The target was a CoA-binding protein from Burkholderiaceae.

Target sequence: MTVRNLDAVFQPKSVAVIGASQRAGSIGNMVWQRLIEGGFDGPLFAVNPRHAGEFAQFDGRPVVADAGDLPEAPTVALICTRPSTWPALVHRLGGMGTRAAIILGEVKNDEDRADLRHALAAARPHLLRIVGPGSLGA

Starting binder sequence: DRPRFWSDEEFERLFRELVEEYREAGRPESPRFRAILEAILAAFFELSGNPDLAERLRRMLASV

Predicted starting complex, target first:
């Protein structure tokens, strides 16, 4: 079965970092800065709720407050936010046509595991691939 | 407290899966996917304090 062969994931047209941040020490900052410093050659977007809606930019790249405000569905989304946000994010991204979401947050307790389960369920109707803690055991 | 990544075991397993899936897909030249993996690995290196694991995974990524 080759449904897992996701050429869109391996050659993504665009990437969004959900929870990108300019605050040093955060996962969102480290991931964002490495993509910028590595000269990522495709469309790269940041989502940060603290950025109220102007033509805000991080390092010359667009920043929006909500994933639904992105100018296009990212092929791949890197999710650096807390578990309580994951189900709604996955539902939104799946409805937009995103092909994969990589969840970079830690699952520390039963509430976080429930949030992950809800996010995995939200992905099913959209054929969105989720990569994250515990996803390999399913 | 500070944001945390997955446990070392979970990170290694996930990172290996991504690299293995890339290898199984025929290893197309993909600077964008490599950049994603390098960004994730760099964040892990900064947060985990496990340089031996980070180096092993970096070598694995370089092998593709």
């Amino acid at each position: 079965m080759t449904v897992r062969n996701l050429d869109a994931v391996f050659q993504p047209k665009s990437v969004a970092v959900i929870g990108a941040s300019q605050r040093a020490g955060s996962i969102g900052n480290m991931v964002w800065q490495r993509l910028i410093e590595g000269g990522f050659d495709g469309p790269l977007f940041a989502v940060n709720p603290r950025h109220a809606g102007e033509f805000a930019q991080f390092d010359g790249r667009p920043v929006v407050a909500d994933a639904g405000d992105l100018p296009e569905a990212p092929t791949v989304a890197l999710i650096c936010t807390r578990p309580s946000t994951w189900p709604a994010l996955v539902h939104r991204l799946g409805g937009m046509g995103t092909r994969a979401a990589i969840i970079l947050g830690e699952v520390k307790n039963d509430e976080d595991r429930a949030d992950l389960r809800h996010a995995l369920a939200a992905a099913r109707p959209h054929l969105l691939r989720i990569v994250g803690p515990g996803s390999l055991g399913a | 407290d500070r944001p945390r990544f997955w446990s070392d075991e979970e990170f290694e397993r996930l990172f290996r899966e991504l690299v293995e899936e890339y290898r199984e897909a025929g290893r197309p030249e993909s600077p964008r996917f490599r950049a994603i993996l390098e960004a994730i690995l760099a964040a892990f290196f900064e947060l985990s304090g496990n340089p031996d694991l980070a180096e092993r995974l970096r070598r694995m990524l370089a092998s593709v």

All structures and binding changes described here were computed by a model, not measured.

## Tyr22→Gln and Arg32→Gly

In the starting binder, the first reference, Tyr22 lay against target Phe10. Arg32 formed a salt bridge with target Asp41, hydrogen-bonded to the Pro12 and Lys13 backbone, and touched Phe40. The variant was predicted to bind less tightly than the reference. Gln22 still met Phe10, Gly32 made little contact, and binder Glu21 lost its salt bridge to target Arg129. Neither substitution could be blamed individually.

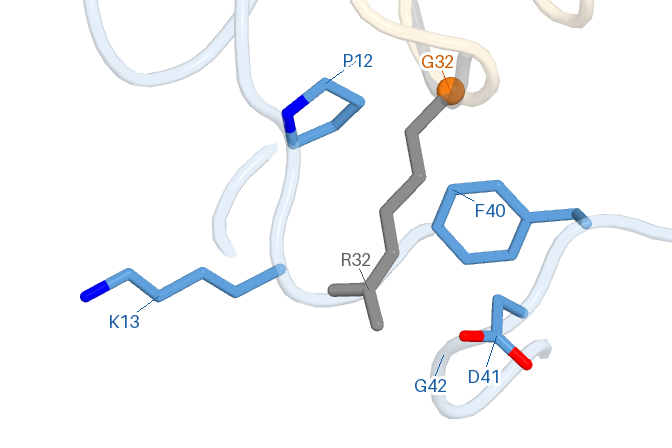
Arg32→Gly near target Pro12, Lys13, Phe40 and Asp41, with the old side chain gray, the new one orange and target residues blue. Only one of the repeated predictions is pictured each time, with dashes for its possible hydrogen bonds; the discussion ignores those that don't recur across predictions.

## Leu18→Ala

Leu18, in the binder's first helix, rested on target Val131. The predicted outcome for alanine was a large loss. The binder adopted a different pose, with Ala18 only grazing target Leu6 and Phe10. Leucine's hydrophobic bulk probably helped to seat this helix.

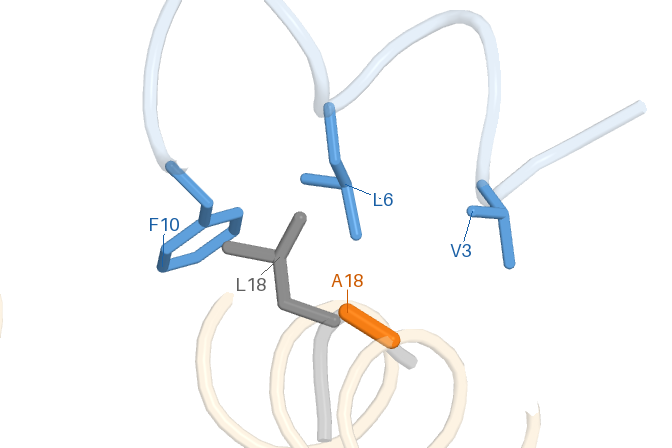
Leu18→Ala near target Val3, Leu6 and Phe10, with the old binder overlaid on the new pose.

## Tyr22→Arg

Binder Tyr22 contacted target Phe10. In the model, arginine appeared to impair binding severely. Arg22 still reached Phe10, and binder Arg27 gained a salt bridge to target Asp7. A flexible, charged side chain was probably a poorer partner for Phe10 than an aromatic ring.

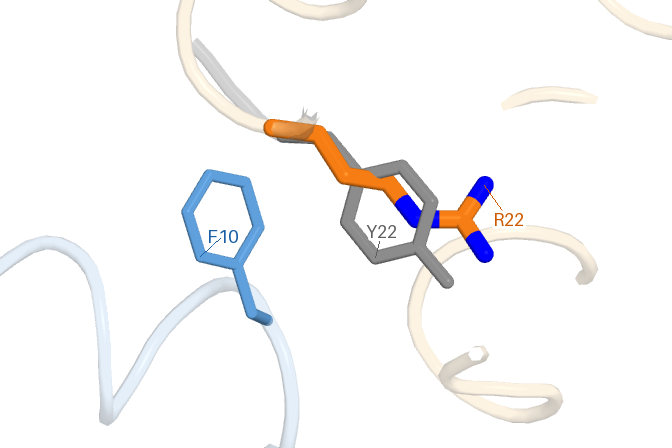
Tyr22→Arg beside target Phe10.

## Phe5→Trp and Glu46→Leu

Phe5, in the binder's N-terminal loop, touched target Ile27 and Leu104, while Glu46, in the second helix, touched target Met30. This variant was predicted to bind more weakly. The pose shifted: Trp5 took over binder Trp6's contacts with target Ile103 and Leu104, and Leu46 met target Ile27. The larger ring may have displaced its neighbor, though the two substitutions were not separated.

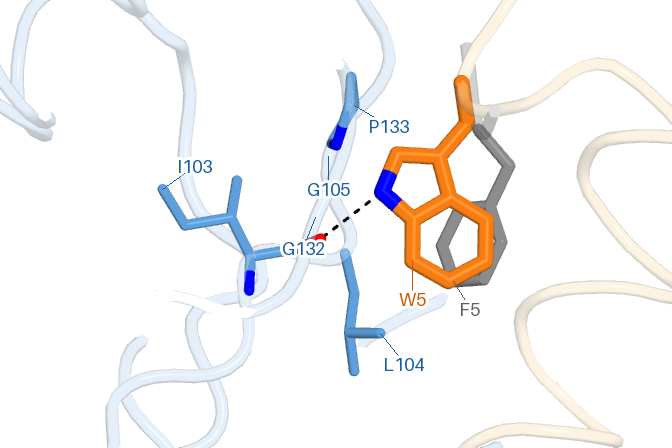
Phe5→Trp near target Ile103, Leu104, Gly132 and Pro133, with the old binder overlaid on the new pose.

## Ala39→Met

Ala39, in the binder's second helix, faced target Arg34 and Leu35. The computed result for methionine was a heavy loss. Met39 additionally reached target Val31 and Leu78, but binder Phe5 and Trp6 lost some contacts. The longer side chain probably crowded a close-fitting site.

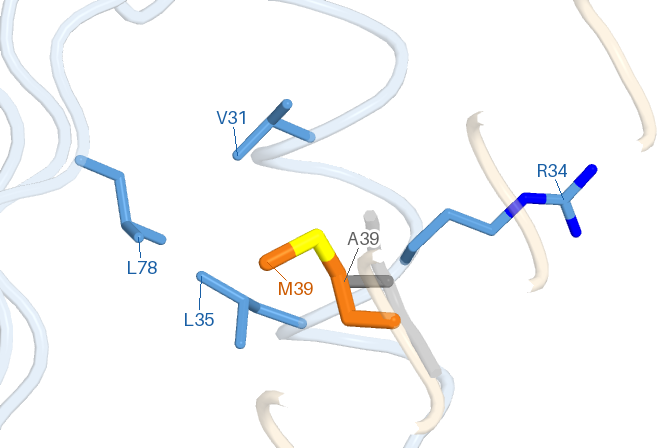
Ala39→Met among target Val31, Arg34, Leu35 and Leu78.

## Phe5→Tyr

Binder Phe5 sat against target Ile27 and Leu104. Modeled with tyrosine, binding appeared weaker. Tyr5 left both partners and only brushed target Glu106, while binder Trp6 lost hold of target Ile103. The added hydroxyl likely suited this nonpolar patch poorly.

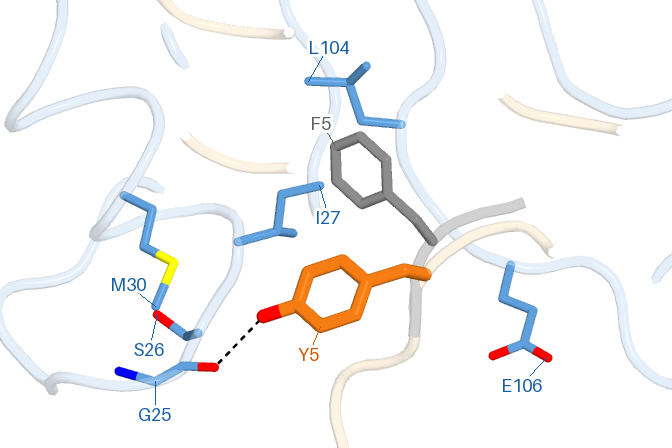
Phe5→Tyr near target Ile27, Leu104 and Glu106.

## Glu21→Phe

Glu21, in the binder's first helix, formed a salt bridge with target Arg129. The variant was predicted to bind less tightly. Phe21 settled against target Leu6 and Phe10, and binder Trp6 lost its hydrogen bond to target Ile103. The new hydrophobic contacts apparently did not make up for the charge pair.

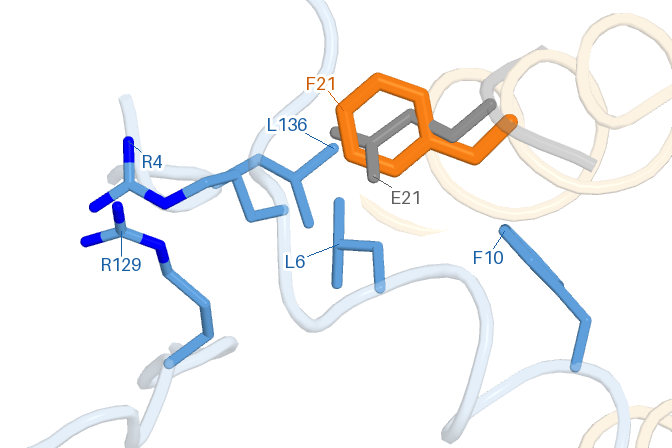
Glu21→Phe near target Leu6, Phe10 and Arg129.

## Ala35→Leu

Ala35, in the binder's second helix, made only slight contact with target Leu35 and Phe40. The predicted outcome for leucine was a gain, and this variant became the reference. The binder's new leucine lay against target Gly38 and Phe40, probably covering nonpolar surface that alanine could hardly reach. The gain came despite lost hydrogen bonds from binder Trp6 and Ser30.

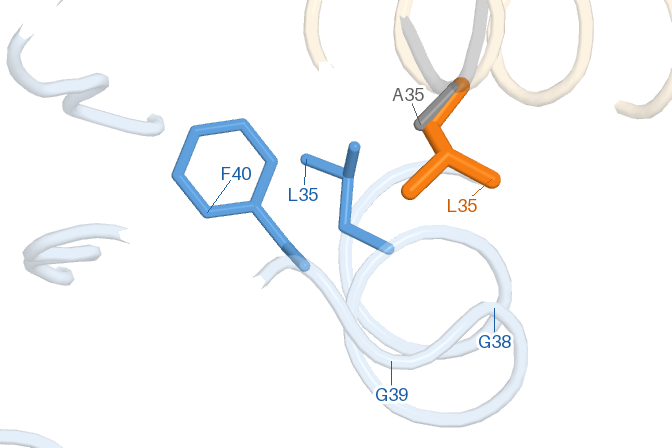
Ala35→Leu beside target Leu35, Gly38 and Phe40.

## Ile40→Thr

Ile40, in the binder's second helix, rested on target Ile102 and Leu104. In the model, threonine appeared to weaken binding greatly. Thr40 kept only Leu104. Shortening the side chain and placing a hydroxyl in hydrophobic surroundings probably both cost.

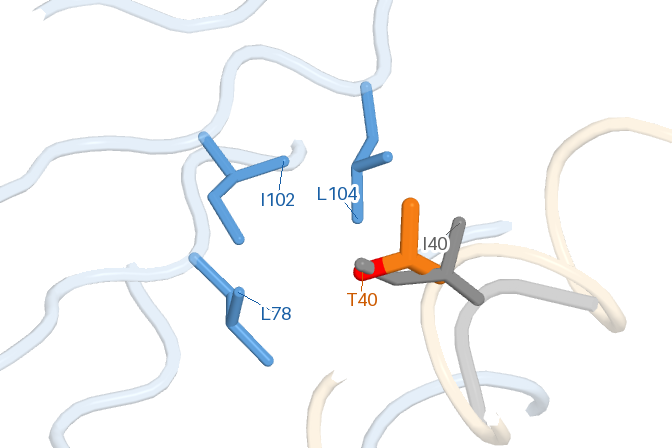
Ile40→Thr near target Leu78, Ile102 and Leu104.

## Ile40→Val

Binder Ile40 spanned target Ile102 and Leu104. The valine variant was predicted to bind less tightly than the reference. Val40 also lost Ile102, but the penalty was smaller than with the similarly sized threonine, suggesting that both reach and nonpolar character mattered.

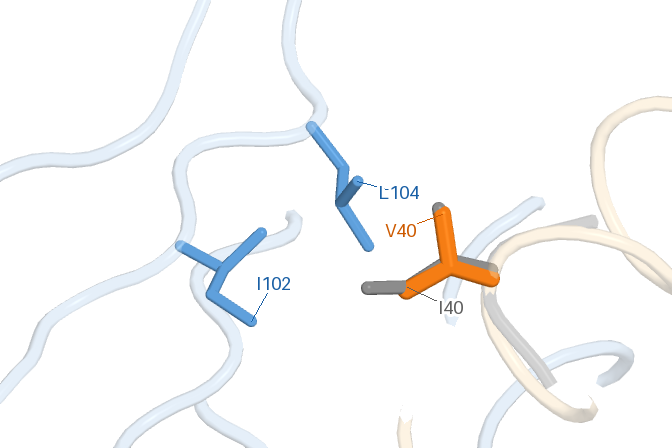
Ile40→Val beside target Ile102 and Leu104.

## Leu18→Phe and Pro28→Leu

Binder Leu18 contacted target Val131, and Pro28, in the loop between the binder's helices, touched target Phe10 and Gln11. The computed outcome for the pair was a loss. Phe18 kept Val131, whereas Leu28 only skimmed target Asp7 and Gln11. Either an oversized ring or the loss of proline's rigidity and contacts could have been responsible.

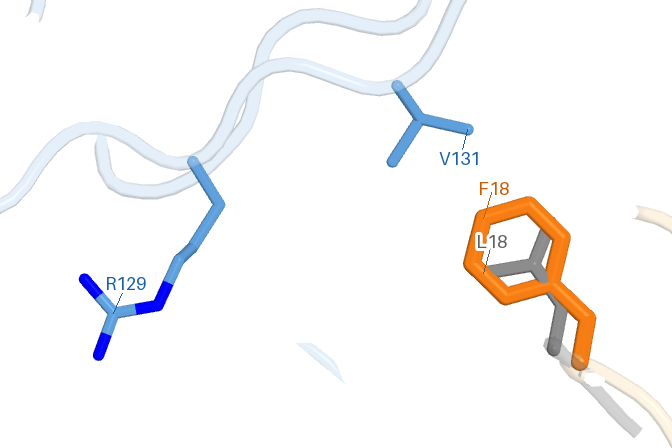
Leu18→Phe near target Arg129 and Val131.

## Glu17→Leu and Ile36→Tyr

Binder Glu17 touched target Leu136 in the reference, and Ile36, in the second helix, nestled against target Val15, Val76 and Leu78. Modeled together, the substitutions appeared to impair binding severely. No reliable pose emerged, so new contacts could not be assigned. Tyrosine may have overfilled the hydrophobic pocket, but it was not tested alone.

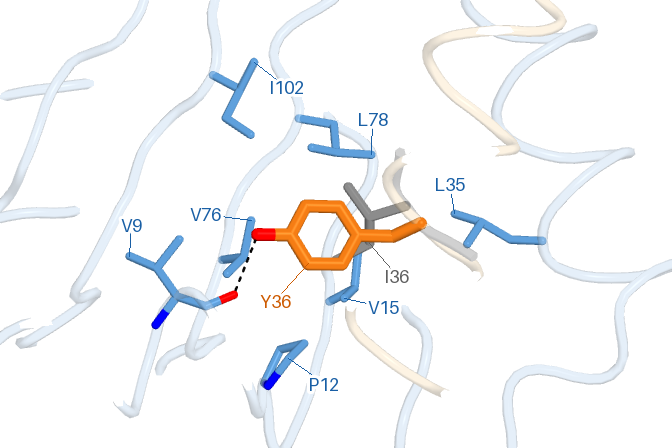
Ile36→Tyr near target Val15, Val76 and Leu78.

## Leu14→Ile

Leu14, in the binder's first helix, lay against target Gly132 and Leu136. The isoleucine variant was predicted to bind more tightly and became the reference. Ile14 made only light contact with target Val131, Gly132, Pro133 and Leu136, so the contacts did not explain the improvement.

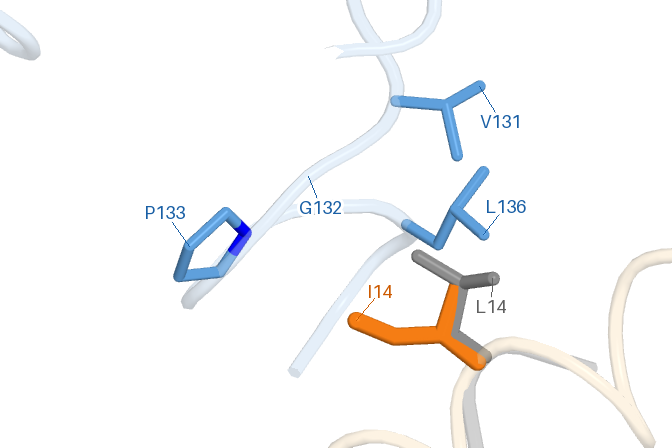
Leu14→Ile near target Val131, Gly132, Pro133 and Leu136.

## Arg32→Tyr

Binder Arg32 paired with target Asp41, hydrogen-bonded to the Pro12 and Lys13 backbone, and touched Phe40. The predicted result for tyrosine was a large loss. Tyr32 met Pro12 and Phe40 and hydrogen-bonded to Asp41, but binder Ile36 lost target Val15 and Val76. The rigid ring may have pushed that neighbor out of place.

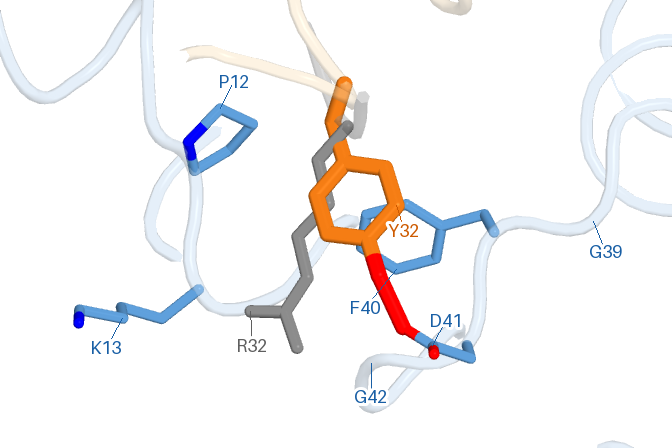
Arg32→Tyr near target Pro12, Lys13, Phe40 and Asp41.

## Arg32→Gly

Binder Arg32 held the same salt bridge to target Asp41 and bonds to the nearby backbone. Modeled alone, glycine appeared to leave binding essentially unaffected, and the reference was kept. Gly32 scarcely reached target Pro12 and Phe40, while binder Phe5 gained contacts with target Gly105 and Glu106. Arginine's bonds thus seemed dispensable. This pointed to Tyr22→Gln in the first variant's loss, although the reference had since changed.

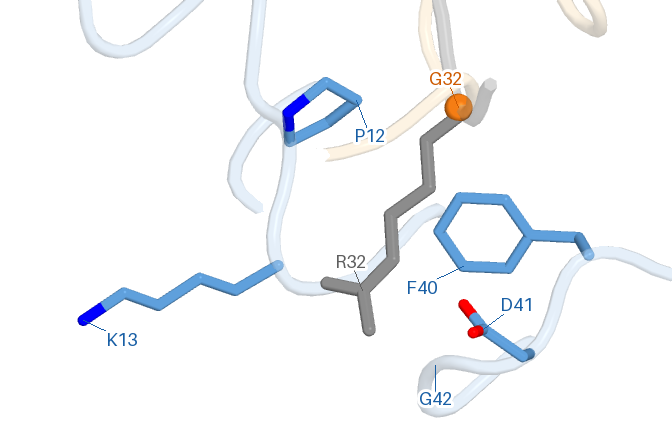
Arg32→Gly near target Pro12, Lys13, Phe40 and Asp41.

## Pro3→Glu and Glu17→Asn

Pro3, in the binder's N-terminal loop, touched target Ile27, while Glu17 by now only grazed target Leu136. The variant was predicted to bind more tightly and became the reference. Glu3 contacted target Ser26 and Ile27 and hydrogen-bonded to the Ile27 backbone, whereas Asn17 merely brushed target Arg129. The new bond was a plausible contributor, but neither substitution was isolated.

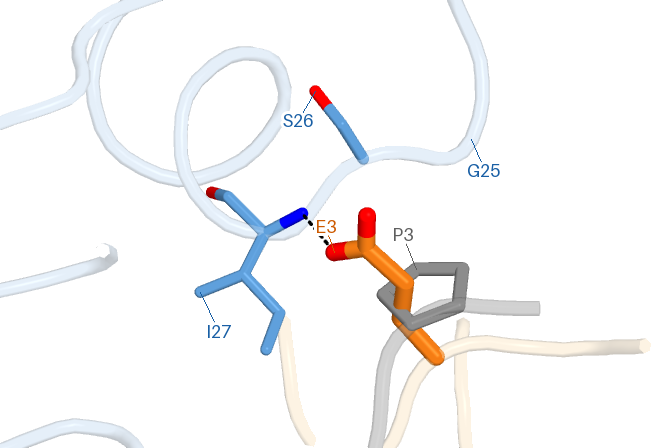
Pro3→Glu beside target Gly25, Ser26 and Ile27.

## Ala39→Tyr

Binder Ala39 sat against target Val31 and Leu35. The computed outcome for tyrosine was a severe loss, and the model found no dependable pose. As with methionine, there was probably too little room against the target's helix.

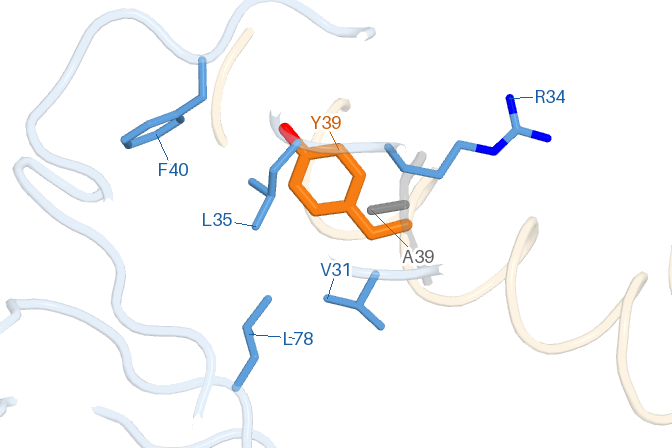
Ala39→Tyr near target Val31, Arg34, Leu35 and Leu78.

## Trp6→Leu

Trp6, in the binder's N-terminal loop, touched target Ile102, Leu104, Gly132 and Pro133 and hydrogen-bonded to the Ile103 backbone. In the model, leucine appeared to leave binding about the same, and it was not carried forward. Leu6 contacted target Leu104, Gly105 and Pro133, and new backbone hydrogen bonds joined it to Leu104 and binder Arg4 to target Glu106. These may have compensated for the missing ring.

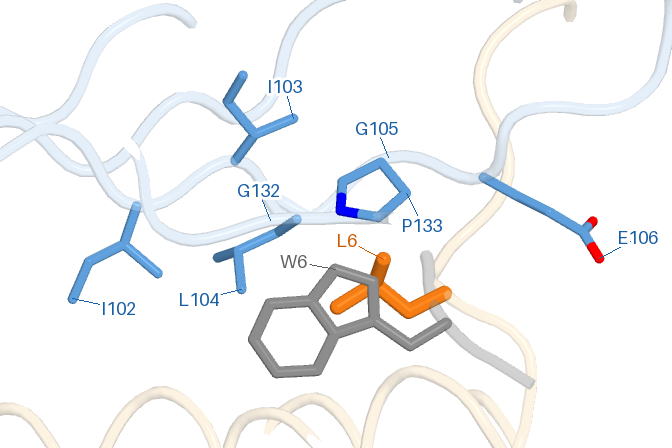
Trp6→Leu near target Ile103, Leu104, Gly105 and Pro133.

## The best design and what the predictions favored

The best design carried Pro3→Glu, Leu14→Ile, Glu17→Asn and Ala35→Leu. It was predicted to bind far better than the starting binder, with a confidently modeled interface.

Final binder sequence: DRERFWSDEEFERIFRNLVEEYREAGRPESPRFRLILEAILAAFFELSGNPDLAERLRRMLASV

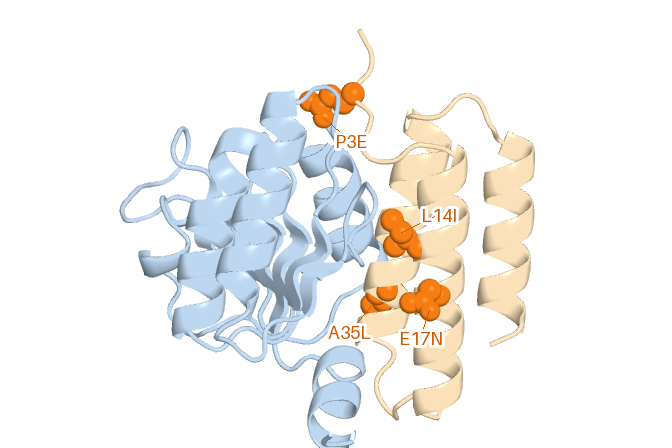
The final complex, with the target pale blue, the binder pale orange and the side chains that differ from the start as orange spheres.

The predictions favored closely fitted hydrophobic side chains. On the binder's second helix, that meant leucine at 35 against target Phe40, a small alanine at 39, and isoleucine at 40 to reach target Ile102 and Leu104. Ile36 filled the pocket at target Val15, Val76 and Leu78, though it was never varied alone.

On the binder's first helix, they favored isoleucine at 14, leucine at 18 against target Val131, glutamate at 21 for target Arg129, and aromatic tyrosine at 22 against target Phe10. In the N-terminal loop, they preferred phenylalanine at 5 and accepted tryptophan or leucine at 6. Glu3 and Asn17 were favored only as a pair.

The predictions disfavored bulk at binder position 39, smaller side chains at 18 and 40, added polarity at 5, 22 and 40, and tyrosine at 32, where even glycine was tolerated.